Fitting a nanobody to the strands of YabP

The surface that this nanobody covered was a stretch of beta strands and an adjoining loop, where acidic side chains lay beside hydrophobic ones. It belonged to YabP, a sporulation protein from Bacillota. Every structure and binding outcome here was predicted by computer, and none was measured.

The target sequence was: MGYDNERPAPHHVVLEERGSLSISGVNDVESFDDRSVTMTTVAGTMVVSGEGLHIEKFSMDGGDLRVEGKINAITYEDDRPGESAGFFSRLFR

The nanobody began as: QVQLQESGGGLVQPGGSLRLSCAASGDVLSIKRMGWYRQSPGKQRELVATIDSGDIASHVYSVKGRFTISRENAKNAWYLQMNSLKPEDTGVYYCHARFRSGPSSWGQGTQVTVSS

This is the structural model for those sequences.
Amino acid sequence: MGYDNERPAPHHVVLEERGSLSISGVNDVESFDDRSVTMTTVAGTMVVSGEGLHIEKFSMDGGDLRVEGKINAITYEDDRPGESAGFFSRLFR
Amino acid sequence: QVQLQESGGGLVQPGGSLRLSCAASGDVLSIKRMGWYRQSPGKQRELVATIDSGDIASHVYSVKGRFTISRENAKNAWYLQMNSLKPEDTGVYYCHARFRSGPSSWGQGTQVTVSS
Repeated sequence: MGYDNERPAPHHVVLEERGSLSISGVNDVESFDDRSVTMTTVAGTMVVSGEGLHIEKFSMDGGDLRVEGKINAITYEDDRPGESAGFFSRLFR
Repeated sequence: QVQLQESGGGLVQPGGSLRLSCAASGDVLSIKRMGWYRQSPGKQRELVATIDSGDIASHVYSVKGRFTISRENAKNAWYLQMNSLKPEDTGVYYCHARFRSGPSSWGQGTQVTVSS
């Protein structure tokens, strides 16, 4: 059973004081600004919503992401046709 | 697939400036997002800045206000303007192209050394 490069780490999400968010198992950061951070993870697409958000560190090789700011929500988006996947995109157009 | 070539690195004193360039060739229109990453000795490649196809730029906290990512559509080129350089900015800087599907592409890197 031969596969490509295996992802080395599980997916952990640690929120401290609602102001510092550490995430592992991150494959890529799709987009980020002071209101939201969208990423792909080994556990699916994840959106962090908040205020004054910024990235302290993202290691592509290690899959580690640190987000700072006021965290309002952490949401996983399933790949479903036409329903929940479009909601936040429409709000931020 | 694209080929990426960085240039503009060098030796500079603290407080100095450099402008890095990333030239892209091949299927350039397929690029969804371009980024700059840097790798300090003994560390992994870490994000510095990104710019998407809609010219929305984002910078990590440690470089905000000092570095600016930009693009020049006519030349298929991306830039990283680096001002107020500090010794901790020393490393190899890579440009990185993300596509809508398939593996991403890395340049070969350009060395930036900030030392008095």

At the start, the binder's K32 and R33 in CDR1 and R98 in CDR3 faced the target's acidic D28 and E30, while S58 in CDR2 lay against target F32. The framework covered the target from H54 to G62, with binder L47 and Y61 pairing backbone to backbone with target F58 and I55. This design was our first lead.

The first mutant carried L29R and M34I, at CDR1 positions that had no lasting contact with YabP. The modeled complex suggested that the pair tightened binding, and the mutant became the current lead. Neither new residue settled against the target, so the contacts did not explain the gain.

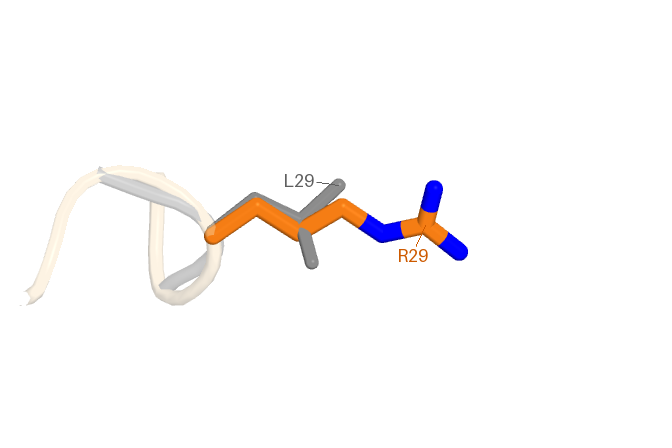
L29R, with the old binder laid onto the new pose, the old side chain gray and the new one orange; target residues, blue elsewhere, are too distant to appear. Here and below, any dashes link polar atoms that lie close in one sampled model; only those that persist from model to model count as bonds in the text.

Next came S58L and H59M in CDR2. The serine had rested on target F32 and hydrogen-bonded to its backbone, while the histidine only grazed that residue. The thing to know about this pair was that it weakened the predicted interaction. L58 still leaned on F32 but made no hydrogen bond, and M59 stayed marginal. Leucine's extra bulk may have suited the spot poorly, though either mutation could have contributed.

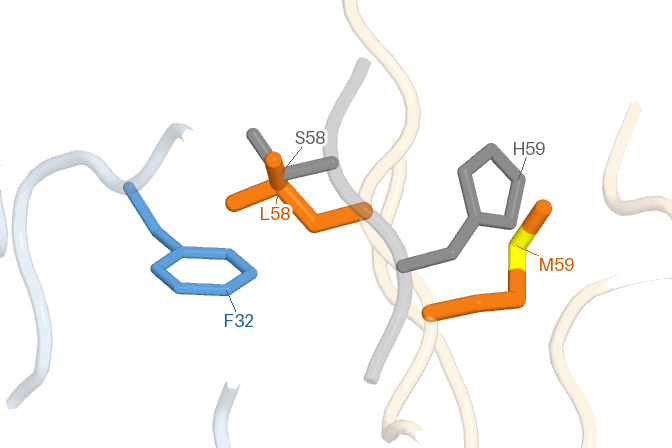
S58L and H59M beside target F32.

S58V changed that same serine on target F32 by itself. Given this mutation, the model expected greatly diminished binding. Valine touched F32 without the hydrogen bond, and other contacts gave way: binder R33 lost a salt bridge to target E30, L47 came off target F32, and H96 came off target M60. A side chain that branches so near the backbone may have nudged the whole interface.

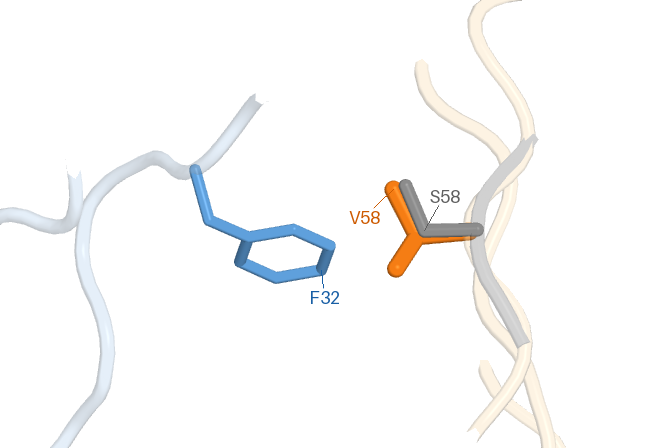
S58V beside target F32, with the old binder laid onto the new pose.

D55G removed a CDR2 aspartate that had no regular partner on YabP. The modeled complex pointed to tighter binding than the current lead's, and G55 was carried forward. Glycine found no partner either. Perhaps it helped to shed a negative charge near an acidic target, or to let the loop bend more freely, but no contact showed this.

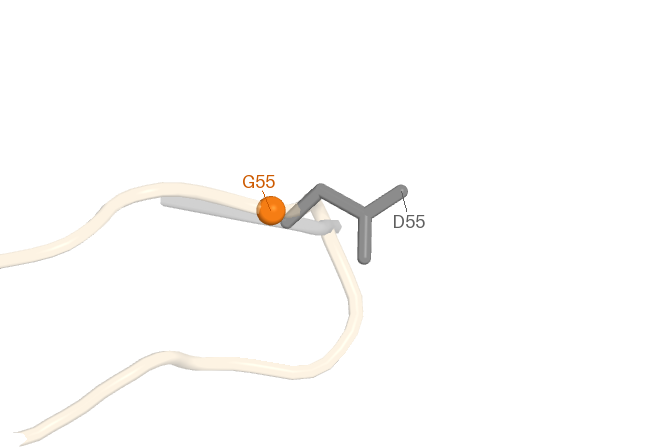
D55G, with no target residue near enough to draw.

R33K was then paired with S58N. The binder's arginine had formed salt bridges with target D28 and E30 and hydrogen bonds to the backbone of V29 and E30; the serine had held target F32. What mattered here was a much weaker predicted interaction. Asparagine preserved serine's contacts, whereas lysine kept D28 and V29 but let go of E30. Lysine's amine cannot span as many partners as arginine's broad guanidinium group, but the larger residue at 58 may also have been costly.

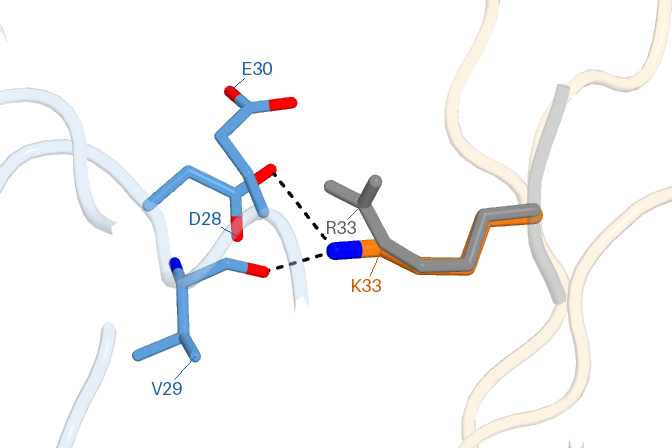
R33K with target D28, V29 and E30.

S58N appeared again with R98K, replacing the serine on target F32 and the CDR3 arginine that paired with target D28. With these mutations, the model expected diminished binding. Yet N58 retained the hydrogen bond, and K98 formed salt bridges with both D28 and E30. The contacts gave no clear reason for the decline.

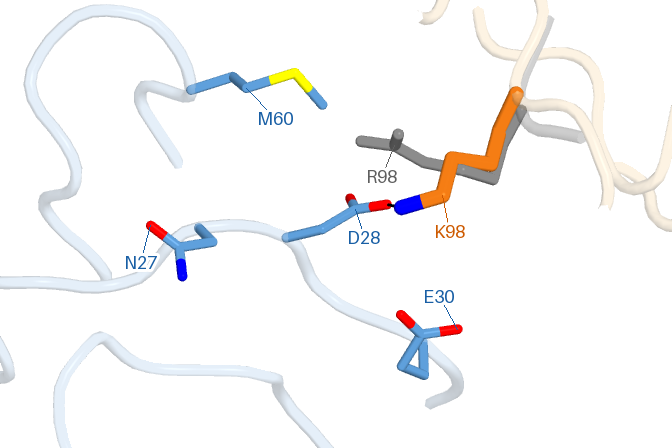
R98K with target N27, D28, E30 and M60.

S58F put an aromatic ring in place of the small serine beside target F32. The modeling suggested far looser binding than the current lead's. The nanobody could no longer be placed on YabP with confidence, so its contacts could not be trusted. Most likely the ring needed more room than the site offered.

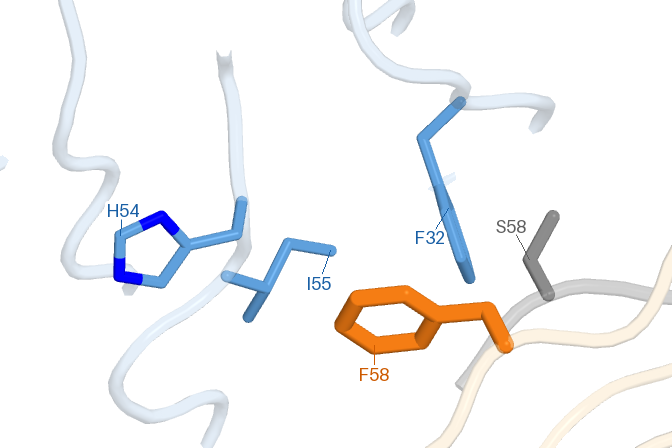
S58F with target F32, H54 and I55.

In CDR3, H96M and R98Y replaced the histidine lying against target M60 and the arginine paired with target D28. The main point was that they sharply weakened the computed interaction. M96 only brushed M60, and Y98 met D28 with no charge to offer. Binder K32 and R33 also lost their salt bridges to target E30. Binder R45 and W106 picked up contacts with M60, apparently too little to repay the lost charge pairing.

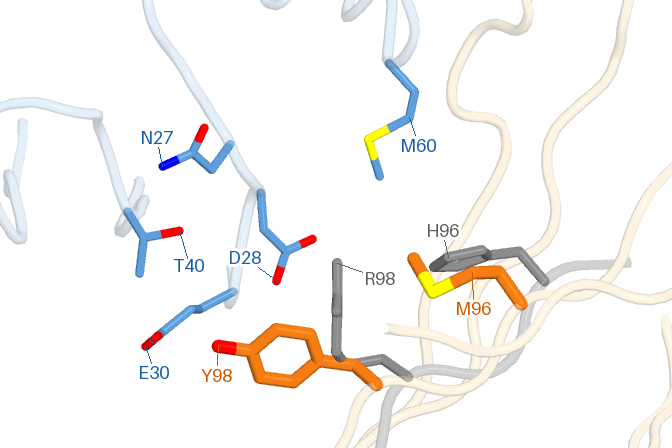
R98Y and H96M with target N27, D28, E30, T40 and M60.

K32Y and R98S changed binder residues that formed salt bridges with target E30 and D28, respectively. Given both, the model expected binding to fall a long way. Y32 made no persistent contact, S98 scarcely reached D28, and binder R33 lost its bridge to E30. The acidic patch probably needed the positive charge that had been taken away.

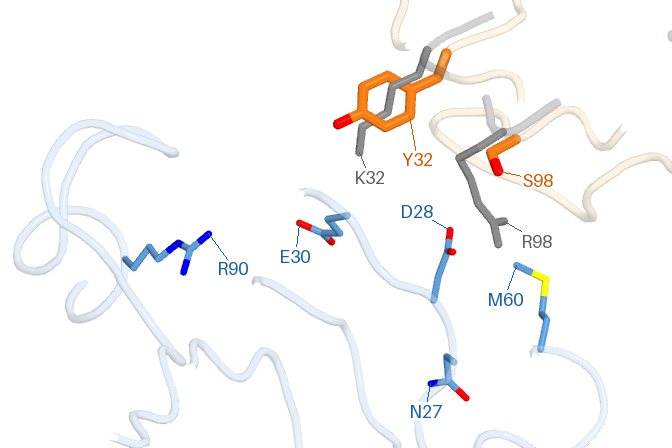
R98S and K32Y with target N27, D28, E30, M60 and R90.

R33H altered only the binder arginine that spanned target D28, V29 and E30. The modeled complex indicated much looser binding. Histidine rested against E30 with none of the salt bridges or backbone hydrogen bonds, and at target M60, binder R45 and W106 took over from H96. Being shorter and mostly uncharged, histidine seemed unable to do arginine's job.

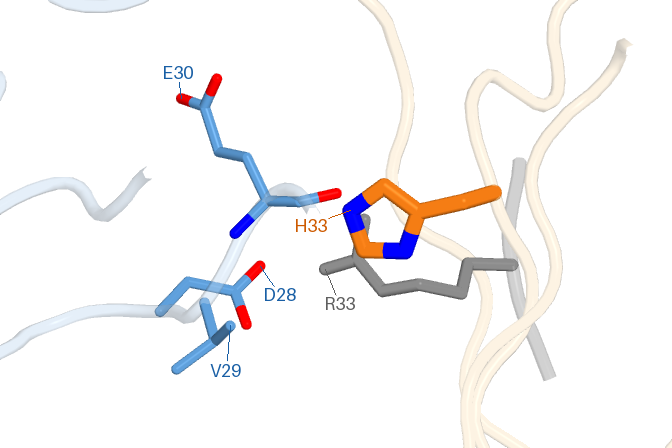
R33H with target D28, V29 and E30.

Back in CDR2, I56R and S58A changed an isoleucine with no stable contact and the serine bonded to target F32. The thing to know was that they strengthened the predicted interaction, and both joined the current lead. R56 formed a salt bridge with target D33, plausibly extending the match between basic binder and acidic target. A58 sat against F32 without a hydrogen bond, which suggested that smallness mattered more there than the hydroxyl. The two contributions could not be separated.

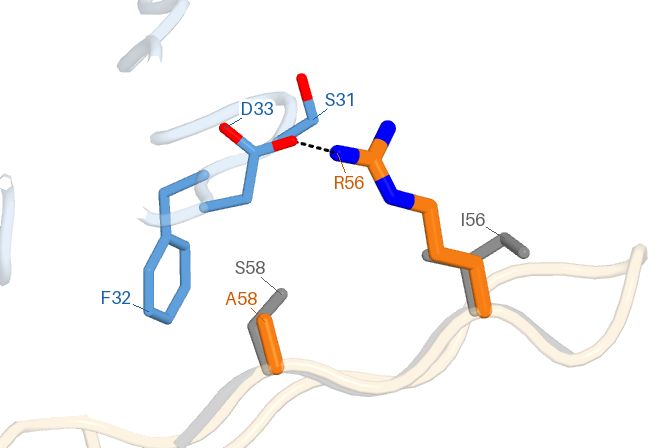
S58A and I56R with target S31, F32 and D33.

H96E placed a glutamate where the binder's histidine had lain against target M60. For this mutant, the model expected severely diminished binding. E96 hardly touched M60, and although some contacts formed elsewhere, binder K32 and R33 lost their salt bridges to target E30. A negative charge was probably a poor neighbor for both the methionine and the acidic patch.

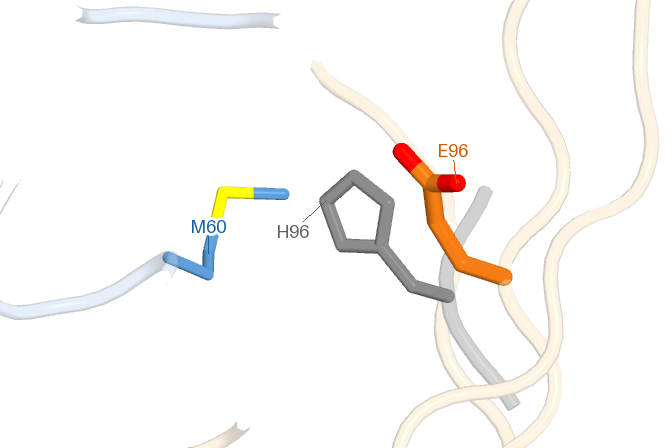
H96E beside target M60.

H59V replaced the CDR2 histidine that just skimmed target F32. The modeled complex suggested essentially unchanged binding, and the current lead stayed. Valine skimmed F32 in the same way, as one might expect of a position on the fringe of the interface.

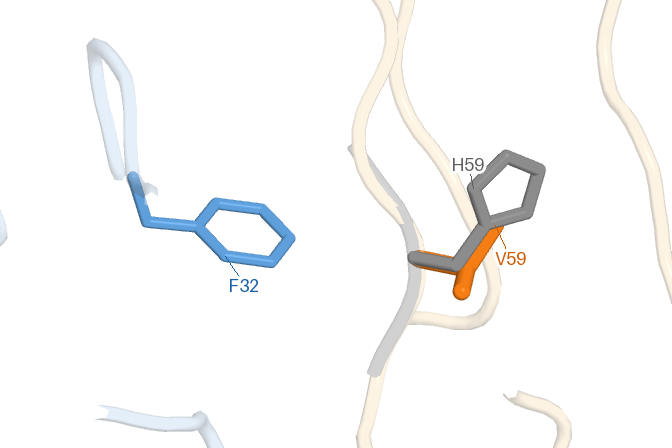
H59V beside target F32.

A58P came with G102D, changing the alanine on target F32 and a CDR3 glycine in faint contact with target F92. The upshot was a far weaker predicted interaction, with no reliable placement of the binder. Proline may have distorted the CDR2 backbone, or the added negative charge may have been unwelcome.

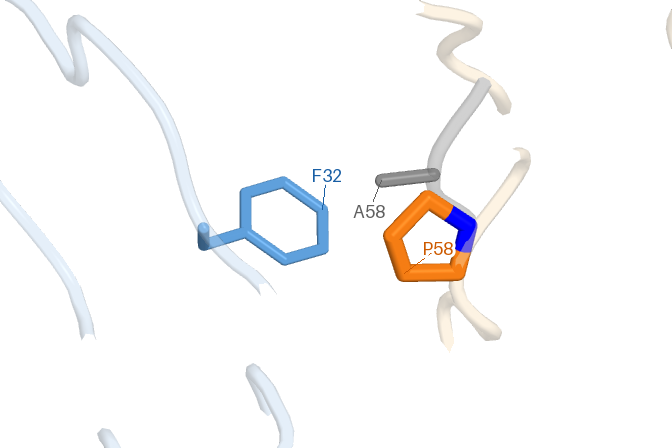
A58P beside target F32.

T50V and A58L both lay in CDR2 near target F32, which the threonine brushed and the alanine rested on. Given the pair, the model expected much poorer binding. V50 had no consistent contact, while L58 reached target F32 and I55. However, binder L47 came away from F32, and R33 lost its salt bridge to target E30. The leucine may have won its contacts by displacing others.

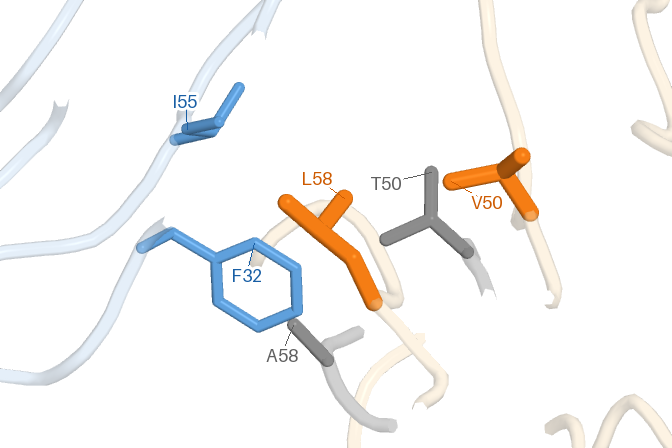
A58L and T50V with target F32 and I55.

T50F and R56Y changed that same threonine and the arginine paired with target D33. The modeled complex suggested looser binding than the current lead's. F50 now pressed on target F32, and Y56 hydrogen-bonded to its backbone, but the D33 bridge was gone. Target E30 also traded binder K32 and R33 for R98. The aromatic residues apparently offered less than the charge pairs that were lost.

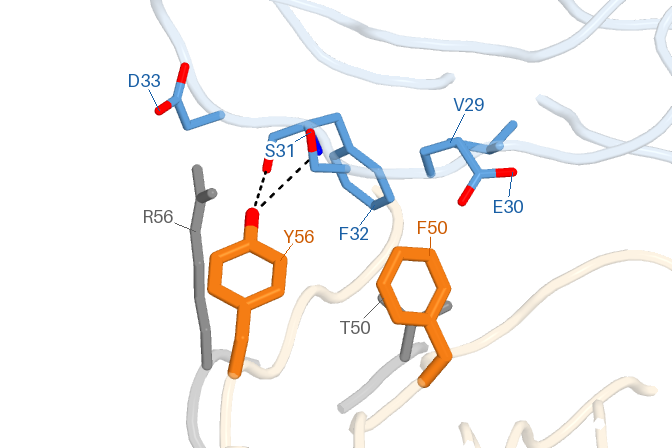
R56Y and T50F along target V29 to D33.

A58W and H96Y enlarged the binder residues that lay against target F32 and M60, respectively. The point to remember was that they greatly weakened the predicted interaction. Even so, W58 touched target F32 and D33, and Y96 kept M60 while hydrogen-bonding to target D28. These richer contacts did not account for the result, although crowding at 58 would fit the earlier mutants.

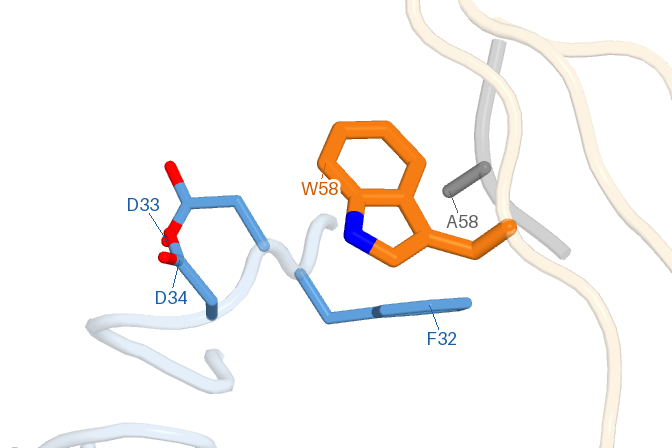
A58W with target F32, D33 and D34.

R33W and S104W replaced the arginine on the acidic patch and a CDR3 serine whose backbone paired with that of target F92. Here the model expected heavily diminished binding. The nanobody shifted: W33 held target E30 without any salt bridge, W104 left F92 and only grazed target D28, and binder R56 parted from target D33. The lost charge and added bulk probably forced a poorer arrangement.

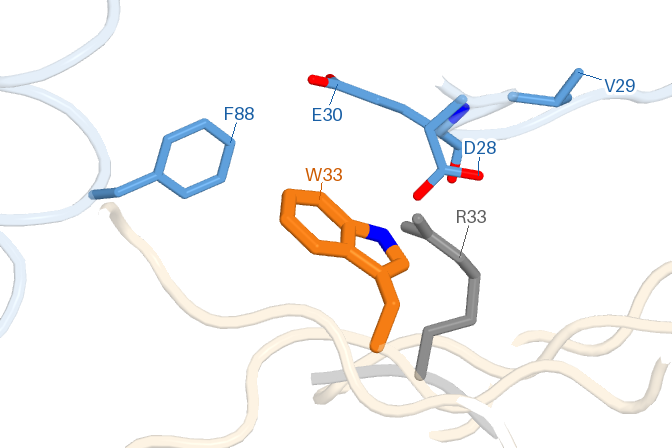
R33W with target D28, V29, E30 and F88.

R33K was also combined with P103I, changing the arginine across target D28 to E30 and a CDR3 proline resting on target F92. The modeled complex suggested about the same binding, so the current lead was retained. K33 kept the D28 salt bridge and still lay against E30, while I103 had no lasting contact. Lysine thus seemed adequate in this setting, perhaps helped by the R56 and A58 that the earlier lysine mutant lacked.

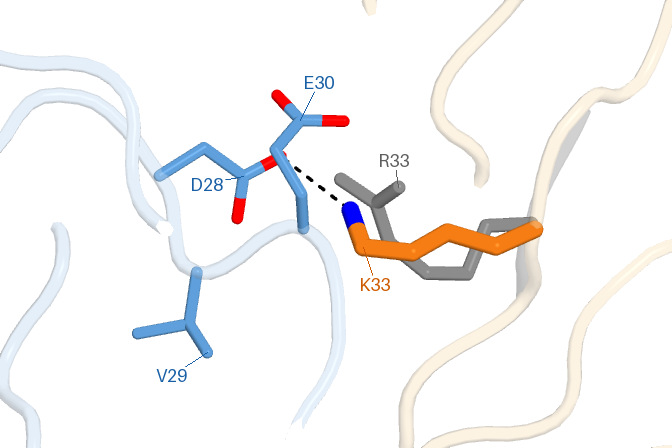
R33K beside target D28, V29 and E30.

The best design overall carried L29R, M34I, D55G, I56R and S58A. It was predicted to bind far better than the starting nanobody, through a confidently modeled interface.

Its sequence was: QVQLQESGGGLVQPGGSLRLSCAASGDVRSIKRIGWYRQSPGKQRELVATIDSGGRAAHVYSVKGRFTISRENAKNAWYLQMNSLKPEDTGVYYCHARFRSGPSSWGQGTQVTVSS

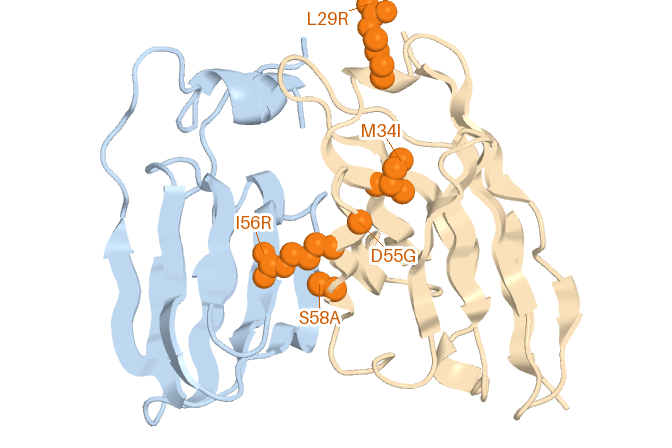
The whole final complex, with the target pale blue, the binder pale orange and the side chains that differ from the start as orange spheres.

So what did YabP want from a binder? The predictions favored positive charge along its acidic strand, with binder K32, R33 and R98 facing target D28 and E30, and R56 reaching target D33. Arginine was the safest choice at 33, although lysine passed in one combination. They also favored a small residue, alanine or serine, at binder position 58 against target F32, and histidine at 96 against target M60. The framework supplied much of the remaining interface and was never varied: Y37, L47, V60 and Y61 provided packing, while Q44, R45 and E46 met target S59, D61 and K57.

The predictions went against bulky or branched residues at binder position 58, an acid at 96, and mutants that exchanged the interface's basic residues for neutral ones, even when the replacements made new contacts.